Scientist: How does a nanobody grip a patch where greasy methionine, leucine and isoleucine side chains lie among lysines and a glutamate?

Colleague: That is the problem posed by the helices and loops of this site on a bacterial DUF5615 domain-containing protein. All structures and binding effects here are a model's informed guesses, not measurements.

Scientist: The target sequence is: MQLLFDHNLSHCLMKTLADTYPSSNHLYLMKLDQVSDNIVWEIAKKQNYIIVTKDSDFNELLMIRGFPPKVIWIRSGNCSTKTIETLLRKNYEVIRSFAKDKSIGLLALC

The starting nanobody, our first template, is: QVQLVESGGGLVQAGGSLRLSCAASGSTDGIYSMGWYRQAPGKQRELVAAITSAGYIAYADSVKGRFTLSRDNAKNTVYLQMNSLKPEDTAVYYCNVRIRRDYWGQGTQVTVSS

In silico complex, binder last:
């Protein structure tokens, strides 16, 4: 499974989570942080990414279009990058099961 | 400022082909994406195909395998090769360029007869 971090998440997460999520990427590093969400959606779909975001904008696209791509929605509010890293590590098995589940396209994490 | 000139639309029979062209001029430094959207009467504008500055290409599911987007960087021009056209492809096709905001062409009509 491959995670794609939205631009409102630190791209340092790729490095700090490389042991747990080695195939992850970030919109800034792909130069997709300034393109429309519609273009991001189709690229994430084509390349088999799971979008990780703090915003509801991709949740709305998911509701309209369905998955793939799937969305992980981080609901921790204004938390540090370290808190987000810890949350993603702690929930590795939940995320792994979510990625394989063919009936669920949205995972909210707190 | 950026000016966009679209060309290549027209009337074609189903199964036929058209090639759309969009030339961008003016201040084209820092382009994030270039591509094509379309709007049929009574419908919302939808993405057809776009290429990003890093070279990723997005296609709508309805056109995958039939349409090909390419870019000529020397001419600041994108081309949309549309093959195996269907009546459902009938729409006004708009060139779009995103720098700091979206810039849109005036649109070119594509009509596909059965």
């Amino acid at each position: 499974m491959q995670l794609l971090f939205d631009h409102n998440l630190s791209h340092c997460l790729m490095k700090t989570l490389a042991d747990t999520y080695p195939s992850s990427n970030h919109l800034y590093l792909m130069k997709l942080d300034q393109v429309s969400d519609n273009i991001v959606w189709e690229i994430a779909k084509k390349q088999n990414y799971i979008i990780v975001t703090k915003d509801s904008d991709f949740n709305e696209l998911l509701m309209i279009r369905g998955f793939p791509p799937k969305v992980i929605w981080i609901r921790s509010g204004n938390c540090s990058t370290k808190t987000i890293e810890t949350l993603l590590r702690k929930n590795y098995e939940v995320i792994r099961s979510f990625a394989k589940d063919k009936s669920i396209g949205l995972l909210a994490l707190c | 400022q950026v000016q966009l000139v679209e060309s290549g639309g027209g009337l074609v029979q189903a199964g036929g082909s058209l090639r759309l062209s969009c030339a961008a001029s003016g201040s084209t430094d820092g382009i994030y994406s270039m591509g094509w959207y379309r709007q049929a009467p009574g419908k919302q504008r939808e993405l057809v195909a776009a290429i990003t500055s890093a070279g990723y290409i997005a296609y709508a599911d309805s056109v995958k395998g039939r349409f090909t987007l390419s870019r000529d960087n020397a001419k600041n021009t994108v081309y949309l090769q549309m093959n195996s056209l269907k009546p459902e492809d009938t729409a006004v096709y708009y060139c779009n360029v995103r720098i700091r905001r979206d810039y849109w062409g005036q649109g070119t009509q594509v009509t596909v007869s059965s």

Numbering each chain sequentially, where do they meet?

Colleague: In the binder's CDR2, Ala50, Thr52, Ala54 and Tyr56 rest on the target's stretch from Met30 to Gln47. Binder Tyr32 in CDR1 and Arg98 in CDR3 meet target Gln34, while framework Leu47 and Asp61 reach target Ile39 and Lys45, respectively.

Scientist: The first trial mutates the binder's alanine 54 to tyrosine and alanine 58 to tyrosine. Gain or loss?

Colleague: A large predicted loss, with no reliable pose. Ala54 lies against target Lys31, and Ala58 skims target Ile39, Glu42 and Ile43. Two rings may not fit there.

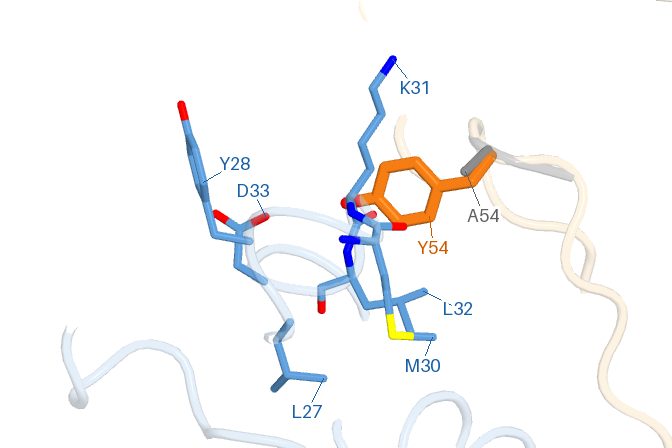
Alanine 54 to tyrosine, overlaid on the template pose near target Met30, Lys31 and Leu32, with the old side chain gray, the new orange and target residues blue. In every panel, a dashed line is a polar contact in that particular model; the discussion ignores those that don't recur across predictions.

Scientist: Is threonine 52 to serine likely to make the binder stickier?

Colleague: No, likely far less sticky, and the model cannot place it confidently. Thr52 packs against target Leu32. Serine keeps the hydroxyl but lacks the methyl, so that small nonpolar contact seems important.

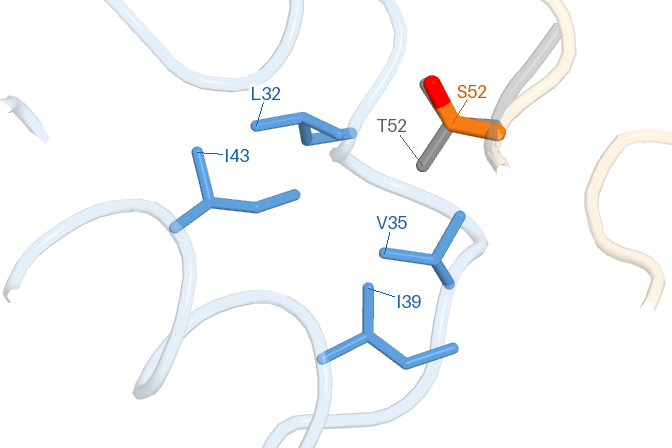
Threonine 52 to serine, overlaid on the template pose near target Leu32 and Val35.

Scientist: Does serine 33 to arginine, with isoleucine 57 to threonine, impair binding?

Colleague: Yes, severely in the prediction, leaving the pose uncertain. The original residues only graze the target, Ser33 at Val35 and Ile39, Ile57 at Lys46. Arginine may crowd that nonpolar pair, but neither mutation is isolated.

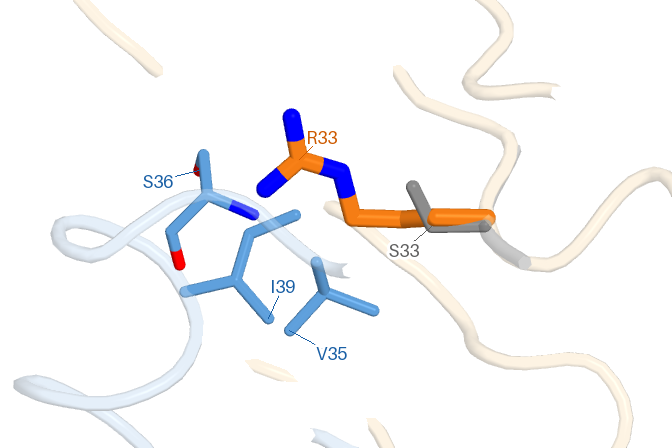
Serine 33 to arginine, overlaid on the template pose near target Val35, Ser36 and Ile39.

Scientist: How would you classify tyrosine 32 to isoleucine with tyrosine 59 to proline?

Colleague: As strongly reducing predicted affinity, with no dependable pose. Tyr32 leans on target Gln34, while Tyr59 brushes target Glu42. Proline might distort the strand that position 59 occupies.

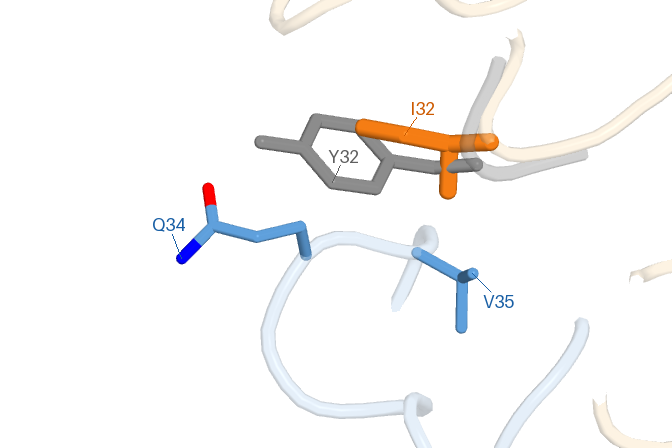
Tyrosine 32 to isoleucine, overlaid on the template pose near target Gln34 and Val35.

Scientist: Is serine 33 to phenylalanine with tyrosine 56 to valine a gain or a loss?

Colleague: Seemingly a heavy loss; no convincing complex emerges. Tyr56 spans target Met30, Leu32, Ile43 and Gln47, probably beyond valine's reach. Phenylalanine may also be too bulky in place of Ser33.

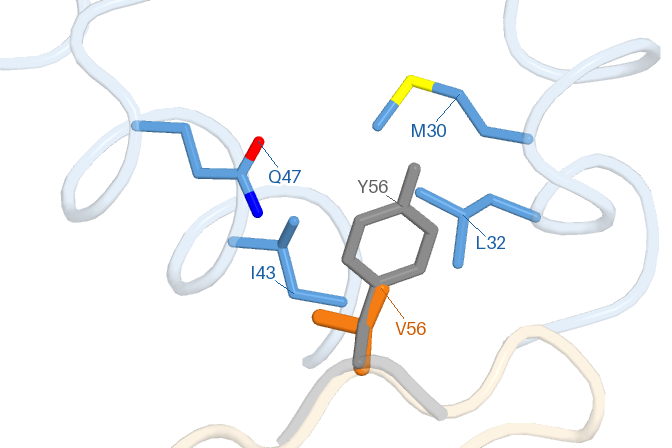
Tyrosine 56 to valine, overlaid on the template pose near target Met30, Leu32, Ile43 and Gln47.

Scientist: Would tyrosine 56 to glutamine with arginine 98 to serine be stickier?

Colleague: No, likely much less sticky, without a trustworthy pose. Besides the ring, this removes Arg98, which hydrogen-bonds to the target's Gln34 backbone and lies against its Val35. Either loss could be responsible.

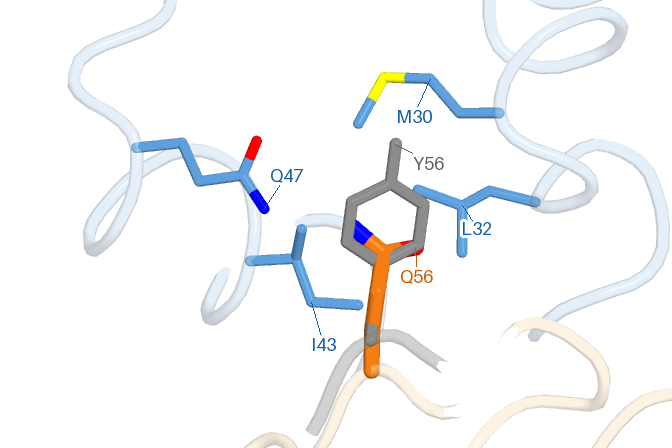
Tyrosine 56 to glutamine, near target Met30, Leu32, Ile43 and Gln47.

Scientist: Do threonine 52 to phenylalanine and tyrosine 56 to arginine impair binding?

Colleague: Yes, predicted binding falls sharply, and placement is uncertain. Both original residues touch target Leu32. Phenylalanine may overfill that spot, while arginine brings charge to a largely nonpolar patch.

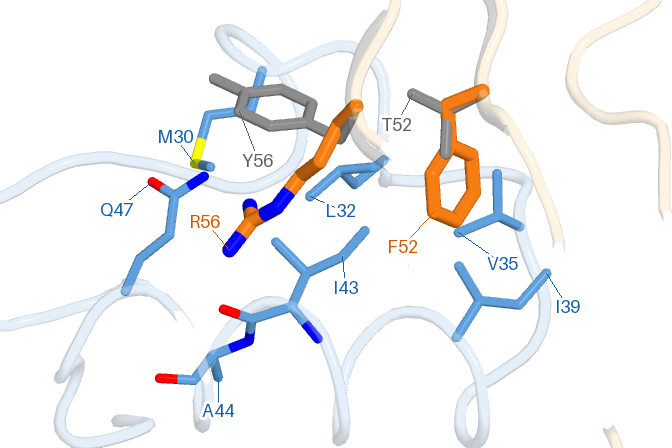
Threonine 52 to phenylalanine and tyrosine 56 to arginine, overlaid on the template pose around target Leu32 and Ile43.

Scientist: Where would you class tyrosine 32 to asparagine with serine 33 to glutamate?

Colleague: Roughly neutral for predicted affinity, so the template stays. Asn32 keeps the contact with target Gln34. Glu33 settles against target Val35 and Ile39 and hydrogen-bonds to target Ser36, including its backbone. The cost of burying charge may cancel those additions.

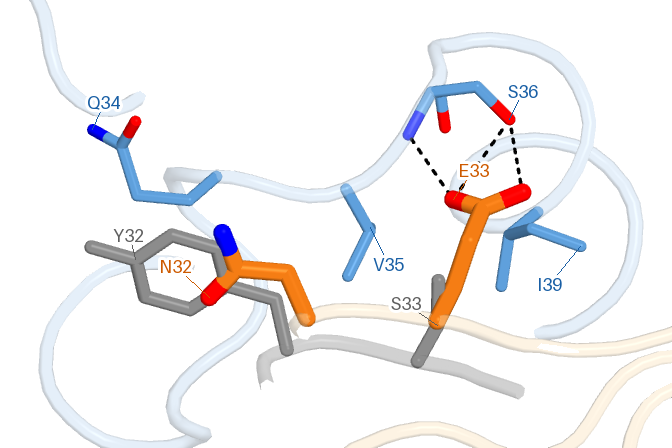
Tyrosine 32 to asparagine and serine 33 to glutamate, near target Gln34, Val35, Ser36 and Ile39.

Scientist: Tyrosine 56 to tryptophan with isoleucine 57 to aspartate: gain or loss?

Colleague: Seemingly a gain, and both enter the template. Trp56 keeps tyrosine's partners and adds a hydrogen bond to the target's Met30 backbone. Asp57 turns a glancing contact with target Lys46 into a salt bridge, and binder Thr52 now also meets target Val35. Either mutation could be helping.

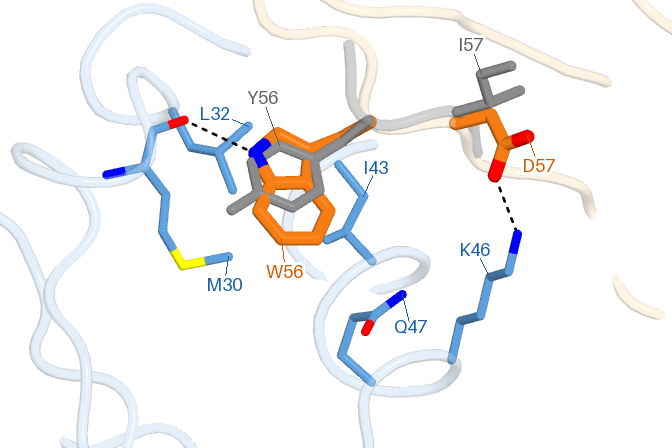
Tyrosine 56 to tryptophan and isoleucine 57 to aspartate, near target Met30, Ile43 and Lys46.

Scientist: Does alanine 54 to valine with tryptophan 56 to threonine make it stickier?

Colleague: No, likely far less sticky, with no credible pose. Threonine presumably cannot cover the patch beneath Trp56, and valine adds branching beside target Lys31.

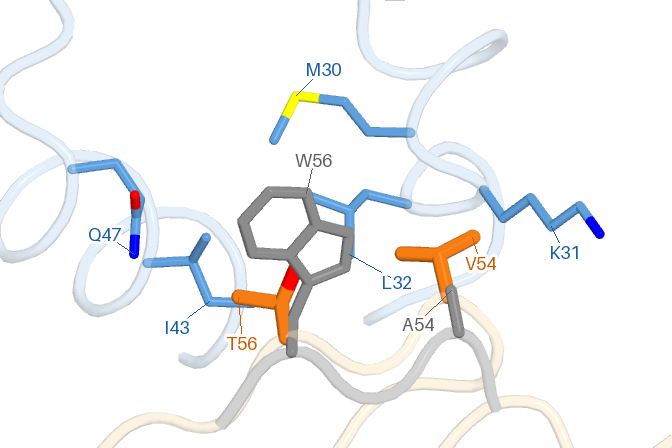
Alanine 54 to valine and tryptophan 56 to threonine, overlaid on the template pose near target Met30, Lys31 and Leu32.

Scientist: Is binding impaired by tyrosine 32 to serine with aspartate 57 to alanine?

Colleague: Yes, badly, according to the model, which finds no firm pose. Alanine cannot pair with target Lys46, and serine may be too short to rest on target Gln34.

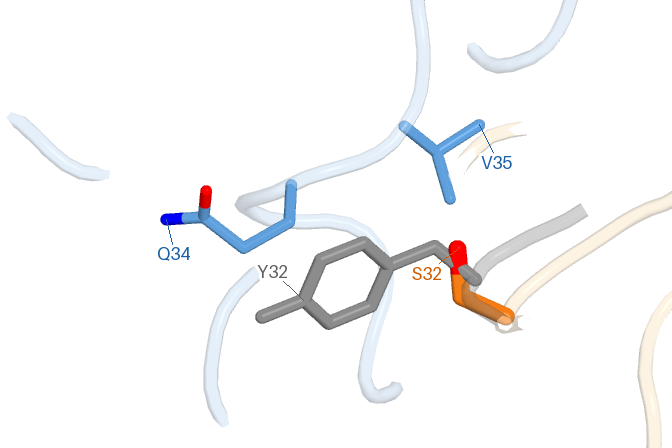
Tyrosine 32 to serine, overlaid on the template pose near target Gln34 and Val35.

Scientist: How do you classify alanine 50 to leucine with alanine 54 to tyrosine?

Colleague: Strongly affinity-reducing in the prediction, with the pose unresolved. Ala50 already touches target Ile39, and Ala54 target Lys31, so larger side chains may push the proteins apart.

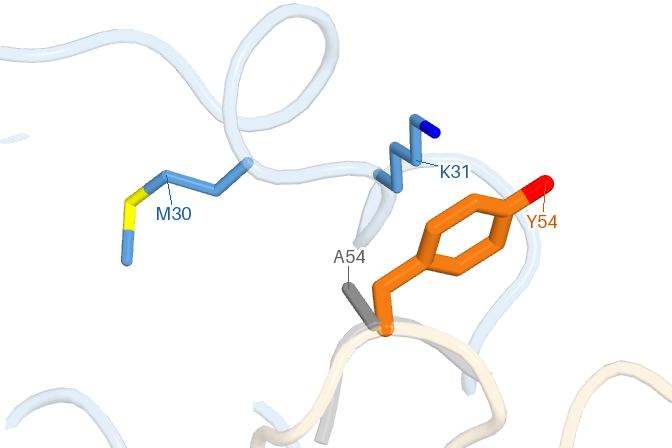
Alanine 54 to tyrosine, overlaid on the template pose near target Met30 and Lys31.

Scientist: Is alanine 54 to glycine with tyrosine 59 to glutamate a gain or a loss?

Colleague: A predicted gain, and both are carried forward. Gly54 eases off target Lys31. Glu59 replaces a faint contact with target Glu42 by joining Asp57 in salt-bridging target Lys46. That pairing is a plausible cause, though glycine may also relax the loop.

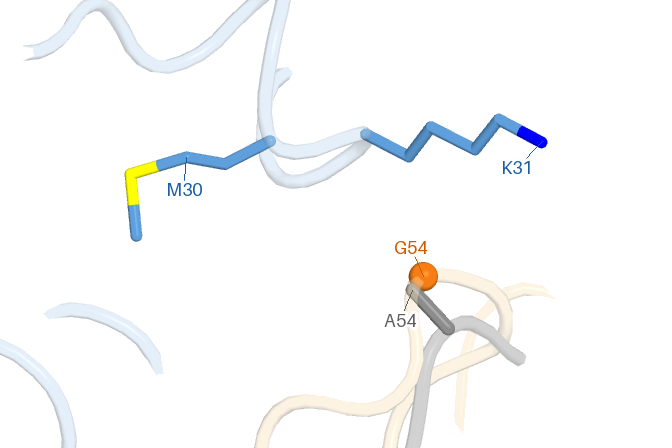
Alanine 54 to glycine, near target Met30 and Lys31.

Scientist: Is glutamate 59 to arginine likely to be stickier?

Colleague: No, likely much less sticky, and no pose is convincing. This lone mutation replaces the salt bridge to target Lys46 with a like charge, suggesting repulsion.

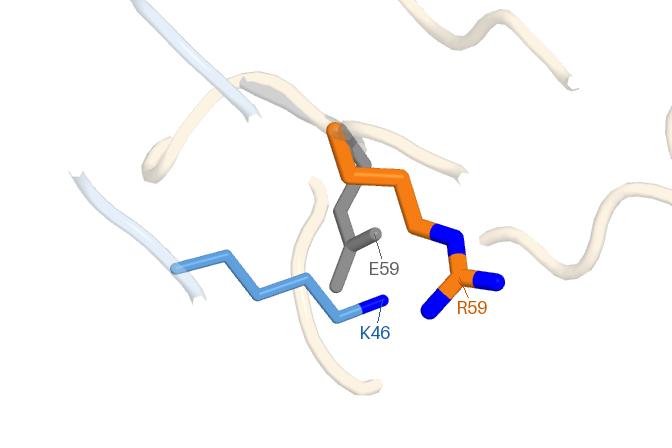
Glutamate 59 to arginine, overlaid on the template pose near target Lys46.

Scientist: Does tyrosine 32 to lysine impair binding?

Colleague: No, it greatly improves predicted binding and joins the template. Lys32 lies against target Gln34 just as tyrosine does, so the contacts leave the gain unexplained.

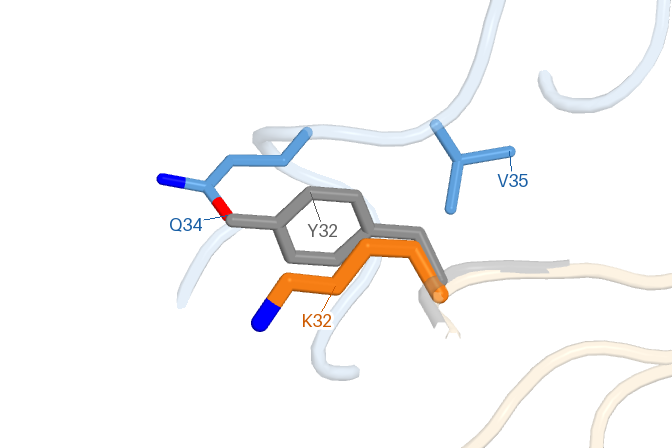
Tyrosine 32 to lysine, near target Gln34 and Val35.

Scientist: Which class fits lysine 32 to glycine with threonine 52 to serine?

Colleague: Strongly affinity-reducing, as modelled. Gly32 scarcely reaches target Gln34, and Ser52 only skims target Leu32 and Val35, where threonine packs. The latter agrees with the earlier trial of that serine alone.

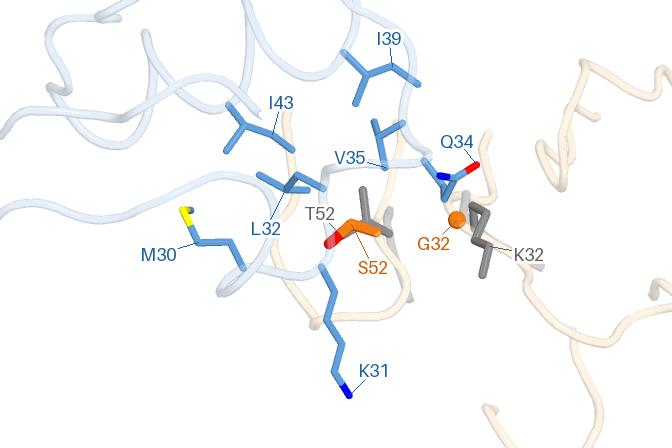
Lysine 32 to glycine and threonine 52 to serine, near target Leu32, Gln34 and Val35.

Scientist: Gain or loss for glutamate 59 to lysine with arginine 98 to tyrosine?

Colleague: Seemingly a large loss. Lys59 gives up the bridge to target Lys46 and merely grazes target Glu42. Tyr98 rests on target Gln34 but loses arginine's backbone hydrogen bond and its contact with target Val35. Both probably contribute.

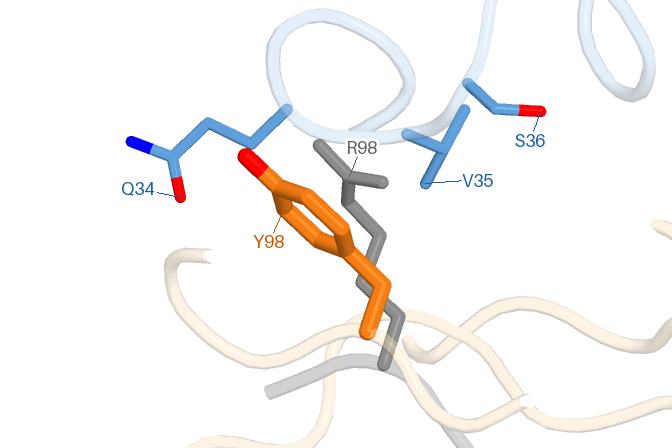
Arginine 98 to tyrosine, near target Gln34, Val35 and Ser36.

Scientist: Would lysine 32 to proline with threonine 52 to tryptophan be stickier?

Colleague: No, likely far less sticky, with no secure placement. Proline may bend CDR1 away from target Gln34, and tryptophan looks oversized for threonine's space against target Leu32 and Val35.

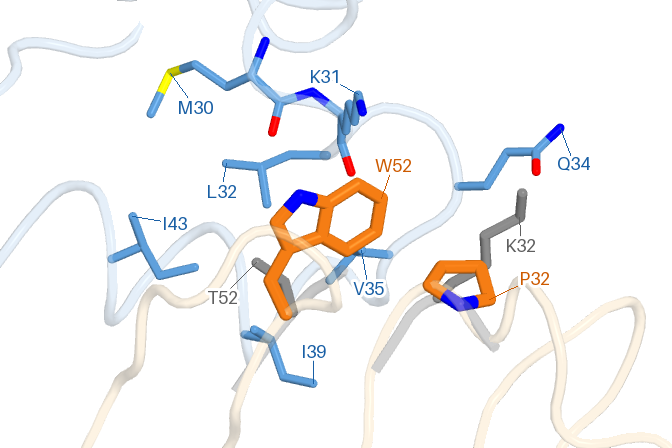
Lysine 32 to proline and threonine 52 to tryptophan, overlaid on the template pose near target Leu32, Gln34 and Val35.

Scientist: Do aspartate 57 to leucine and alanine 58 to serine impair binding?

Colleague: Yes, predicted binding drops steeply. Leu57 only brushes target Ile43, and both salt bridges to target Lys46 vanish, including Glu59's. Ser58 shifts its packing from target Glu42 to Ile39 and hydrogen-bonds to that backbone, apparently without compensating.

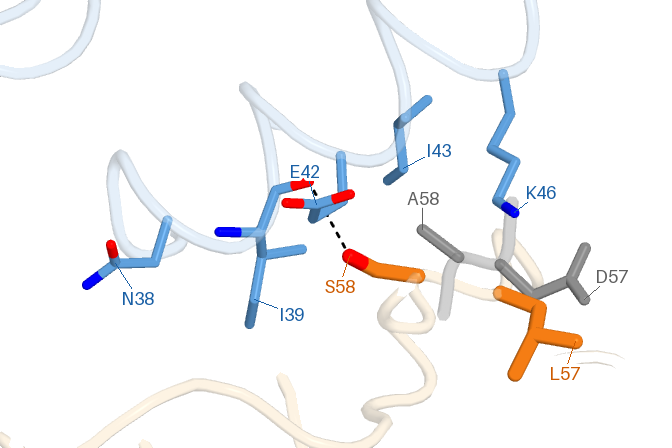
Aspartate 57 to leucine and alanine 58 to serine, near target Ile39, Glu42, Ile43 and Lys46.

Scientist: Which design comes out best overall?

Colleague: The one carrying Lys32, Gly54, Trp56, Asp57 and Glu59, with a confidently modelled interface and far better predicted binding than the start: QVQLVESGGGLVQAGGSLRLSCAASGSTDGIKSMGWYRQAPGKQRELVAAITSGGWDAEADSVKGRFTLSRDNAKNTVYLQMNSLKPEDTAVYYCNVRIRRDYWGQGTQVTVSS

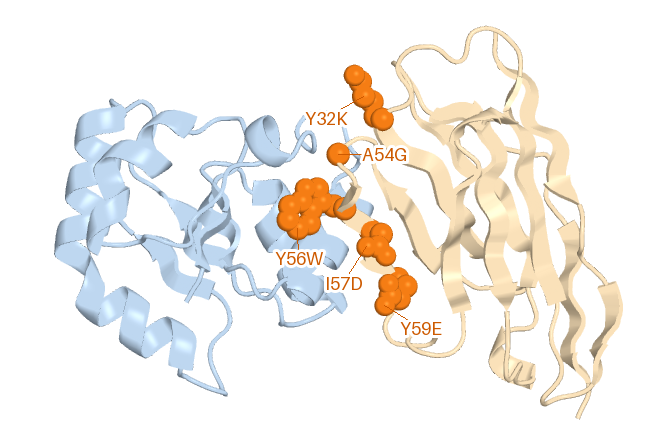
The whole final complex, target pale blue and binder pale orange, with side chains that differ from the start as orange spheres.

Scientist: So what does this target want from a binder?

Colleague: The predictions favor a broad aromatic at binder position 56, covering target Met30, Leu32, Ile43 and Gln47; tryptophan's extra hydrogen bond is absent from the final model. They favor threonine at 52 against target Leu32 and Val35, acids at 57 and 59 around target Lys46, and lysine at 32 beside target Gln34. The best design also keeps Arg98 on the target's Gln34 backbone, Leu47 on target Ile39, and Asp61 paired with target Lys45 despite nearby Glu42.

They disfavor serine at 52 and positive charge at 59. Bulk at 50, 52, 54 or 58, prolines, and nonaromatic residues at 56 also look best avoided, though that evidence comes only from paired mutations.